A minibinder against an ArsR/SmtB family transcription factor

A phenylalanine on a helix near the target's amino terminus formed the centre of this binding site, its ring lying between the second and third helices of a 70-residue minibinder. The target was a metalloregulator of the ArsR/SmtB transcription factor family from Gammaproteobacteria. All structures and effects on binding described here were computed, not measured.

Target sequence: MLVDFFKCLSDETRLALITLIFQEEELCVCELVEALDIHQAKISRHLSLLRKHHILQDIKDKQWVFYRIHPELAPWAKAVIARVVKENQRNIDSAIRKLNQMGERPVRQQTCCK

Starting binder sequence: SAQARFYRRMRRKARQGDPGAPILLEAADEGKALLRRQGLDSPRNLDRFYRNAENAYKTIARRFFPQFAN

Modelled complex:
Amino acid sequence: MLVDFFKCLSDETRLALITLIFQEEELCVCELVEALDIHQAKISRHLSLLRKHHILQDIKDKQWVFYRIHPELAPWAKAVIARVVKENQRNIDSAIRKLNQMGERPVRQQTCCK
Amino acid sequence: SAQARFYRRMRRKARQGDPGAPILLEAADEGKALLRRQGLDSPRNLDRFYRNAENAYKTIARRFFPQFAN
Repeated sequence: MLVDFFKCLSDETRLALITLIFQEEELCVCELVEALDIHQAKISRHLSLLRKHHILQDIKDKQWVFYRIHPELAPWAKAVIARVVKENQRNIDSAIRKLNQMGERPVRQQTCCK
Repeated sequence: SAQARFYRRMRRKARQGDPGAPILLEAADEGKALLRRQGLDSPRNLDRFYRNAENAYKTIARRFFPQFAN
């Protein structure tokens, strides 16, 4: 698990997923697809890998699945993600603008996450 | 060794002003300490850990700090 943390960060798609989820606290697949403009199949595959390595945790709420940074992720690993987010705010803000174009929380999640 | 290569590269990038280098240096030290505490610090695991840390640095630099990516 911890041996592979940096491997999980060694992909631009996974890095984008991790940083956006860290900033927004929790997101569903359709929000990630829209914000990053990446095919759902690719995003789902990377989310599965990140869940397997306990970087993300999925939360099921009725028919919806949301992803958040795993609450048991080691503090040093969370600190790495936090620093990357802080140093990369411009790119994260671009993805957040796309999310905001979908509507405000919580309504956009209810509409998008079918 | 992968550890020696990682530290040599990160120290060089830190001297060049790359903000990603101090992030990775601090994280690698803490991660190694945790691996040791859990008994997961075999030579094979440490080699993989530092190779992955160097690759993570390259990914972060390429995406976020391209002036330091080389």

In the starting design, which was the first running best, binder residues L24, A27, F49, N52, A53 and A56 surrounded that phenylalanine, F6. To one side lay the target's L2, V3 and W76. To the other lay its L15 and V84, bordered by the polar E12, E87 and N88.

1. The first variant combined N55→A and A56→V in the binder's third helix. N55 had only grazed target S10, while A56 had rested against F6 and made a backbone hydrogen bond with S10. Predicted affinity was lower, and the variant could not be placed reliably on the target. Valine branches close to the backbone and may have fitted poorly in a helix beside F6, although the two mutations were not separated.

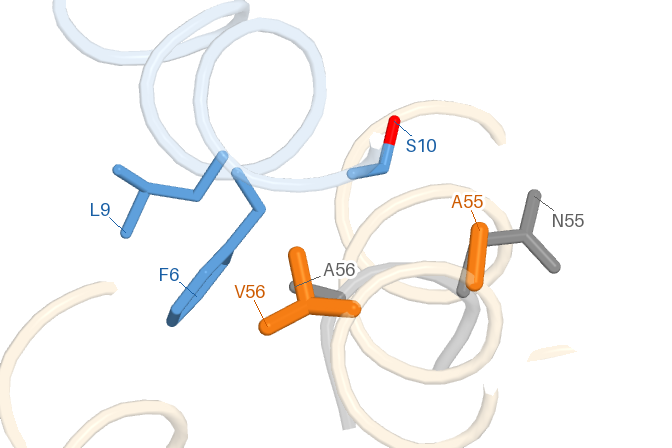
Binder mutations A56→V and N55→A near target F6, L9 and S10, with old side chains in gray, new ones in orange and target residues in blue. Throughout, dashed lines are the polar contacts of just the one model drawn; the discussion ignores those that don't recur across predictions.

2. The mutation A56→N replaced the same alanine, next to target F6 and S10, with a polar amide. Predicted affinity was essentially unchanged, and the starting design was retained. Asparagine kept both contacts and hydrogen-bonded to the backbone of target L9. That gain may have been offset elsewhere, since binder A27, T59 and I60 lost their packing against F6, E12 and L15, respectively.

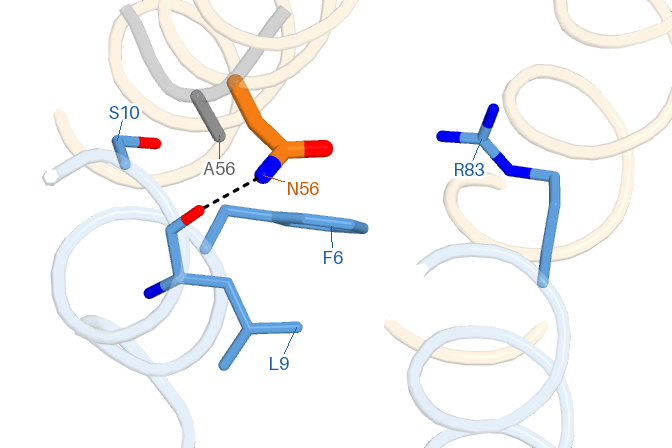
A56→N with target F6, L9, S10 and R83.

3. In the second helix, G31→K put a long, charged side chain where glycine had just brushed target W76. Predicted affinity fell sharply, and no dependable model of the complex emerged. Glycine probably allowed this helix to approach the target closely, leaving little room for lysine.

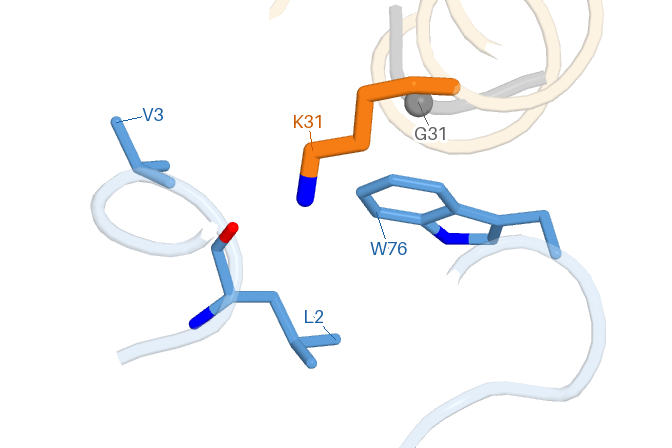
G31→K beside target L2, V3 and W76.

4. L35→A shortened a binder leucine that had touched target L2 and V3, and A53→K lengthened an alanine that had touched F6. The pair gave much lower predicted affinity, with no trustworthy binding arrangement. Either the loss of hydrophobic packing or the crowding of a charge against F6 could have been responsible.

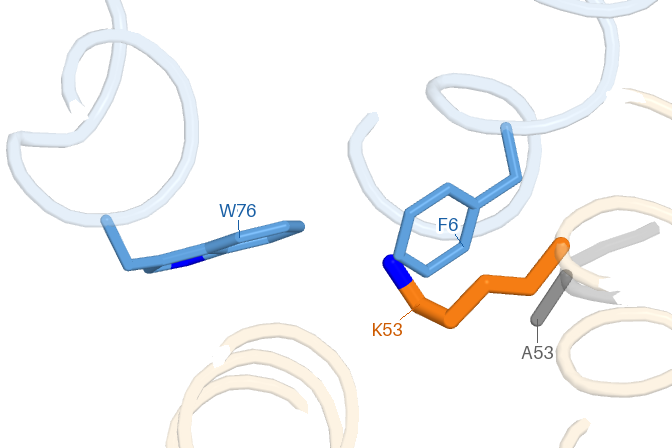
A53→K near target F6 and W76, with the variant superimposed on the earlier design's pose.

5. At the end of the third helix, F64→L replaced a ring that had lain against target L15, V84 and N88. Predicted affinity hardly moved, and the mutation was not kept. Leucine touched E87 and N88, while contacts from binder L34 to W76 and from binder I60 to L15 disappeared. The contacts did not explain why these losses were tolerated.

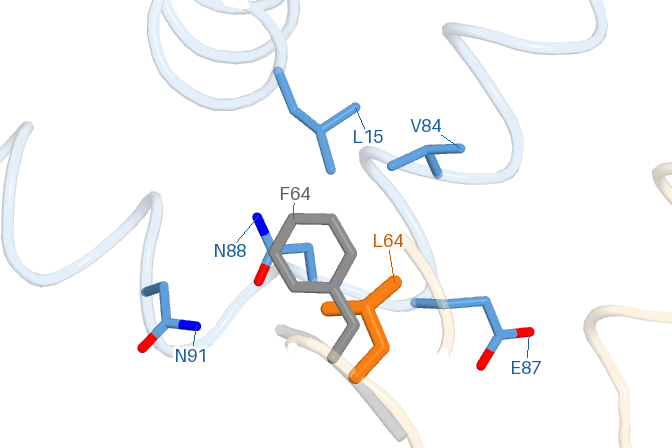
F64→L among target L15, V84, E87, N88 and N91.

6. The next variant joined G31→F, at the glycine near target W76, with A53→S, at the alanine against F6. Its predicted affinity was far lower, and its position on the target was uncertain. Both binder sites may have needed small residues without polar side chains. The result resembled that of lysine at position 31, but position 53 was never mutated alone.

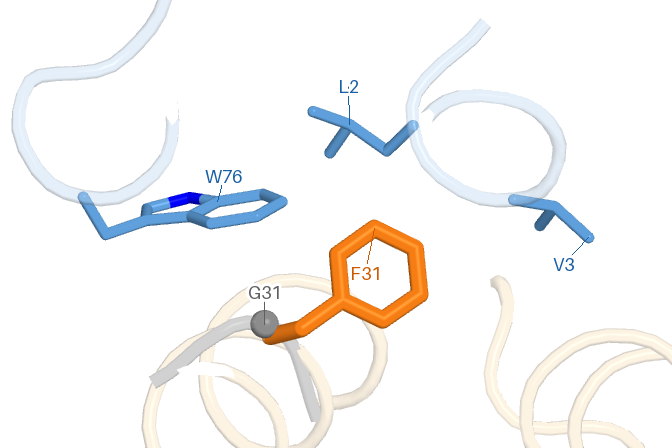
G31→F beside target L2, V3 and W76.

7. R63→H exchanged a third-helix arginine that had leaned on target L15 for a shorter, ring-shaped residue. Predicted affinity stayed about level, so the running best stood. Histidine packed against target E12 and hydrogen-bonded to it, while binder I60 gained contact with V84 and binder T59 lost contact with E12. The exchange appeared to be roughly even.

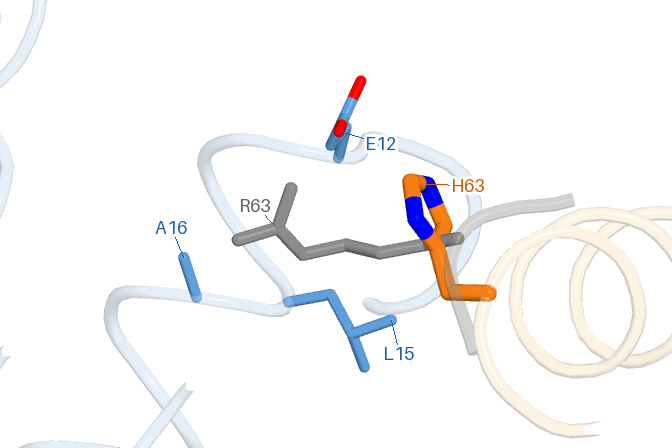
R63→H with target E12, L15 and A16.

8. K32→Y in the second helix was paired with F65→Y in the loop after the third. K32 had made no lasting target contact, and F65 had rested on target E87. Predicted affinity was much higher, and this variant became the running best. Y65 packed against target N88 and hydrogen-bonded to it, binder T59 reached L15, and Y32 found no steady partner. A ring tipped with a hydroxyl plausibly suited this polar edge of the site, though an indirect contribution from Y32 could not be excluded.

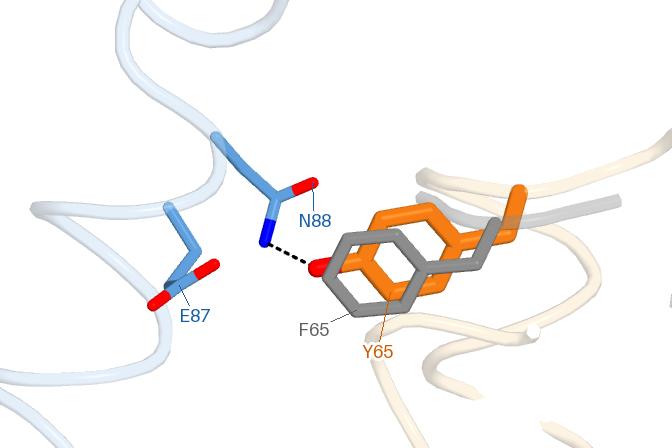
F65→Y beside target E87 and N88.

9. F64→L was then made in the new running best, where F64 had contacted target L15, V84, N88 and N91. This time predicted affinity dropped, and phenylalanine stayed. Leucine again touched only E87 and N88, and the neighbouring binder Y65 left N88 to hydrogen-bond with E87. The larger ring may have helped hold Y65 against N88, which would explain why the same mutation was neutral before that tyrosine was present.

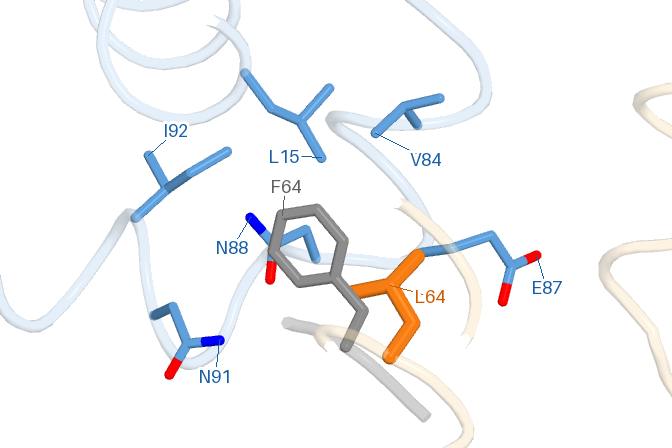
F64→L among target L15, V84, E87, N88, N91 and I92.

10. Y65→W put a larger aromatic residue in place of the tyrosine bonded to target N88. The result was lower predicted affinity. Tryptophan lay against E87 without that hydrogen bond, and among other shifts the salt bridge from binder R62 to target E12 was lost. New packing elsewhere on target W76 and L9 apparently did not compensate.

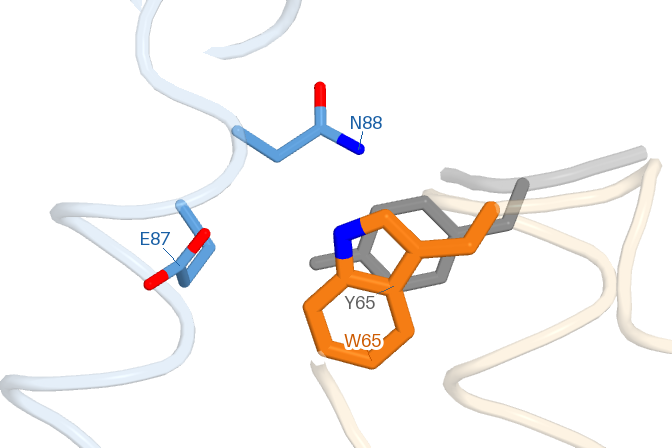
Y65→W beside target E87 and N88.

11. L34→D introduced a negative charge in the second helix, where leucine had packed against target L2 and W76. Predicted affinity rose, and the mutation was carried forward. Aspartate preserved both contacts and added a hydrogen bond to W76, whose ring NH is a natural donor for a carboxylate. Binder Y65 also gained a hydrogen bond to E87. These bonds probably outweighed the packing lost by binder I23, A27 and T59.

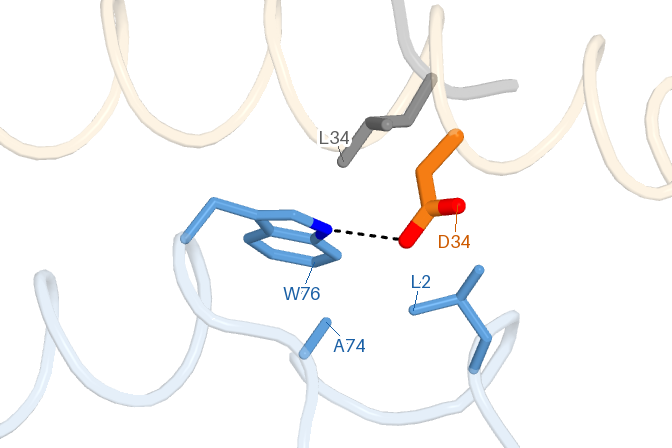
L34→D with target L2, A74 and W76.

12. Two loop mutations, L40→R and Y65→F, came together. L40 had touched target V3, and Y65 had hydrogen-bonded to E87 and N88. Predicted affinity was far below that of the running best. Arginine made no stable target contact, while phenylalanine still lay against E87 and N88 but had no hydroxyl to bond with them. Both losses could have contributed.

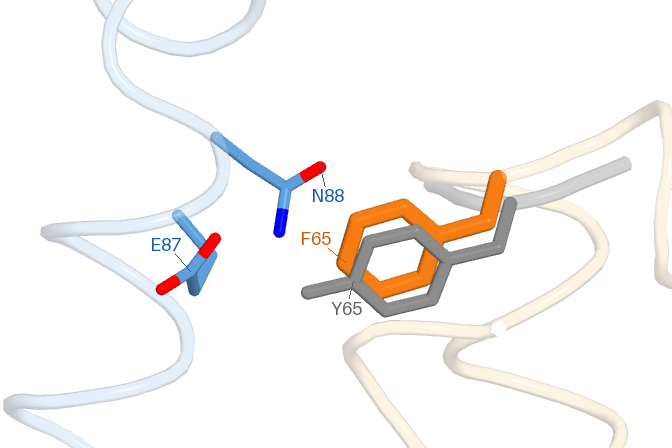
Y65→F beside target E87 and N88.

13. R48→K swapped one positive residue for another in the third helix, where arginine had touched target V3 and formed a salt bridge with D4. There was no appreciable change in predicted affinity, and arginine was retained. Lysine reproduced both interactions, although binder F49 lost contact with V3. The charge seemed to matter more than the group carrying it.

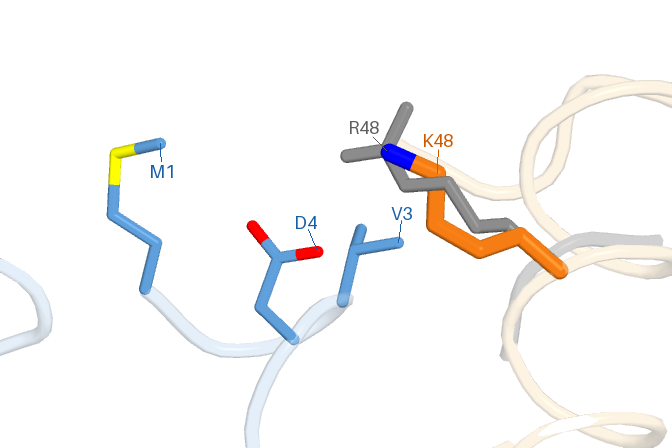
R48→K with target M1, V3 and D4.

14. In the second helix, L24→M replaced a leucine that had lain against target F6. Higher predicted affinity made this variant the running best. Methionine kept the F6 contact, and binder T59 regained its packing on L15. The flexible, sulfur-containing chain may have fitted the aromatic ring better than branched leucine did.

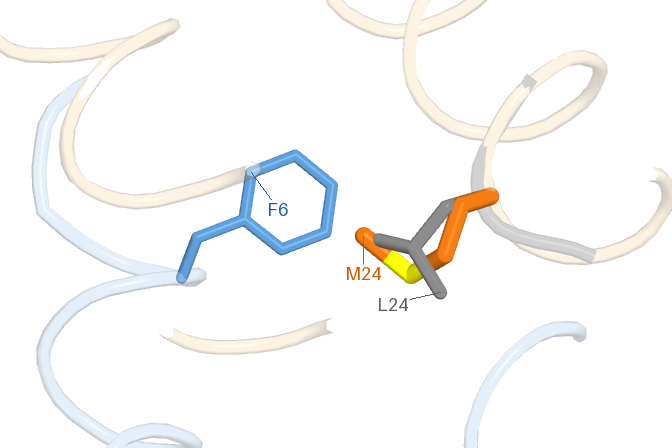
L24→M against target F6.

15. D41→L placed a hydrophobic residue in the loop between the second and third helices, where aspartate had no regular contact with the target. Predicted affinity declined, and aspartate was kept. Leucine did not engage the target either, and although binder A27 gained contact with W76, binder L40 lost V3 and binder F49 lost W76. The effect was probably indirect, through the shape of the loop.

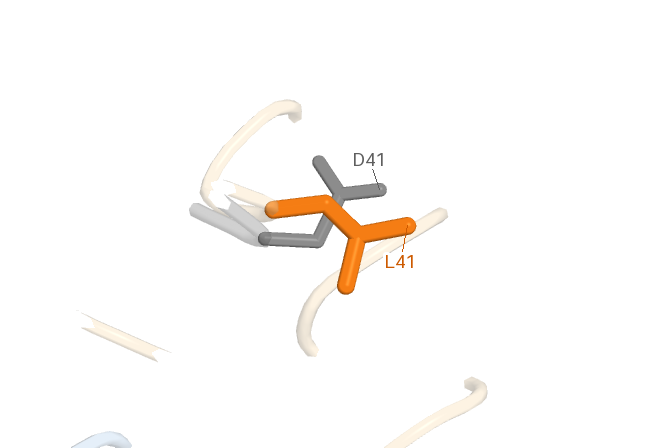
D41→L in the binder, with no target residue near enough to be drawn.

16. Q3→M changed a glutamine in the binder's first helix that had made no persistent target contact. Predicted affinity remained much the same, and the mutation was not adopted. Methionine likewise found no partner, as expected for a position away from the interface.

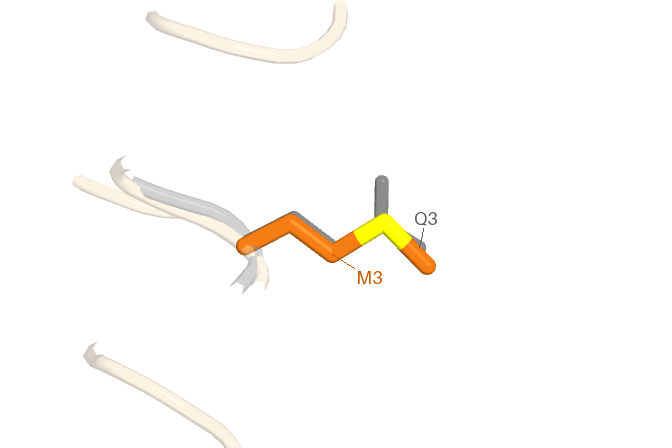
Q3→M in the binder, with no target residue close enough to show.

The best design overall was variant 14, which carried L24→M, K32→Y, L34→D and F65→Y. Its predicted affinity was much higher than that of the starting design, and its interface was modelled with confidence.

Final binder sequence: SAQARFYRRMRRKARQGDPGAPIMLEAADEGYADLRRQGLDSPRNLDRFYRNAENAYKTIARRFYPQFAN

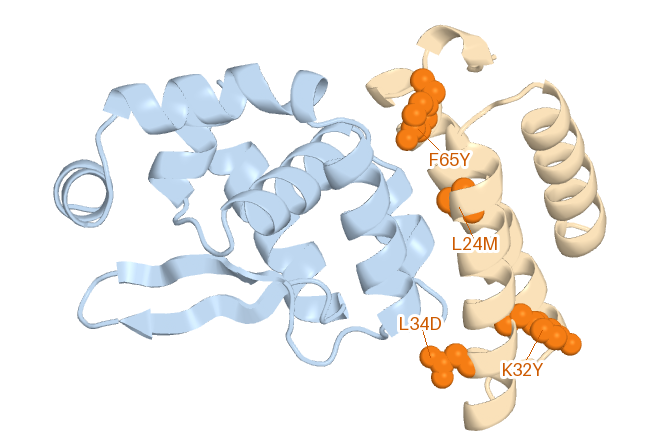
The whole final complex, with the target in pale blue, the binder in pale orange and side chains that differ from the start as orange spheres.

The predictions favored a snug, mostly nonpolar enclosure for target F6, with methionine at binder position 24, an aromatic F49 and alanines at 27, 53 and 56, though asparagine was tolerated at 56. Around target L2, V3 and W76, they favored glycine at 31 and a hydrogen-bond acceptor at 34, alongside the retained leucines at 35 and 40. Either arginine or lysine at 48 served opposite target D4. At the other end, they favored phenylalanine at 64 over target L15 and V84, and tyrosine at 65 to bond with E87 and N88.

The predictions argued against bulk at binder position 31, tryptophan at 65, leucine at 64 once Y65 was present, and leucine at loop position 41. On the less certain evidence of paired mutations, they also disfavored valine at 56, larger or polar residues at 53, loss of the leucines at 35 and 40, and removal of the hydroxyl at 65.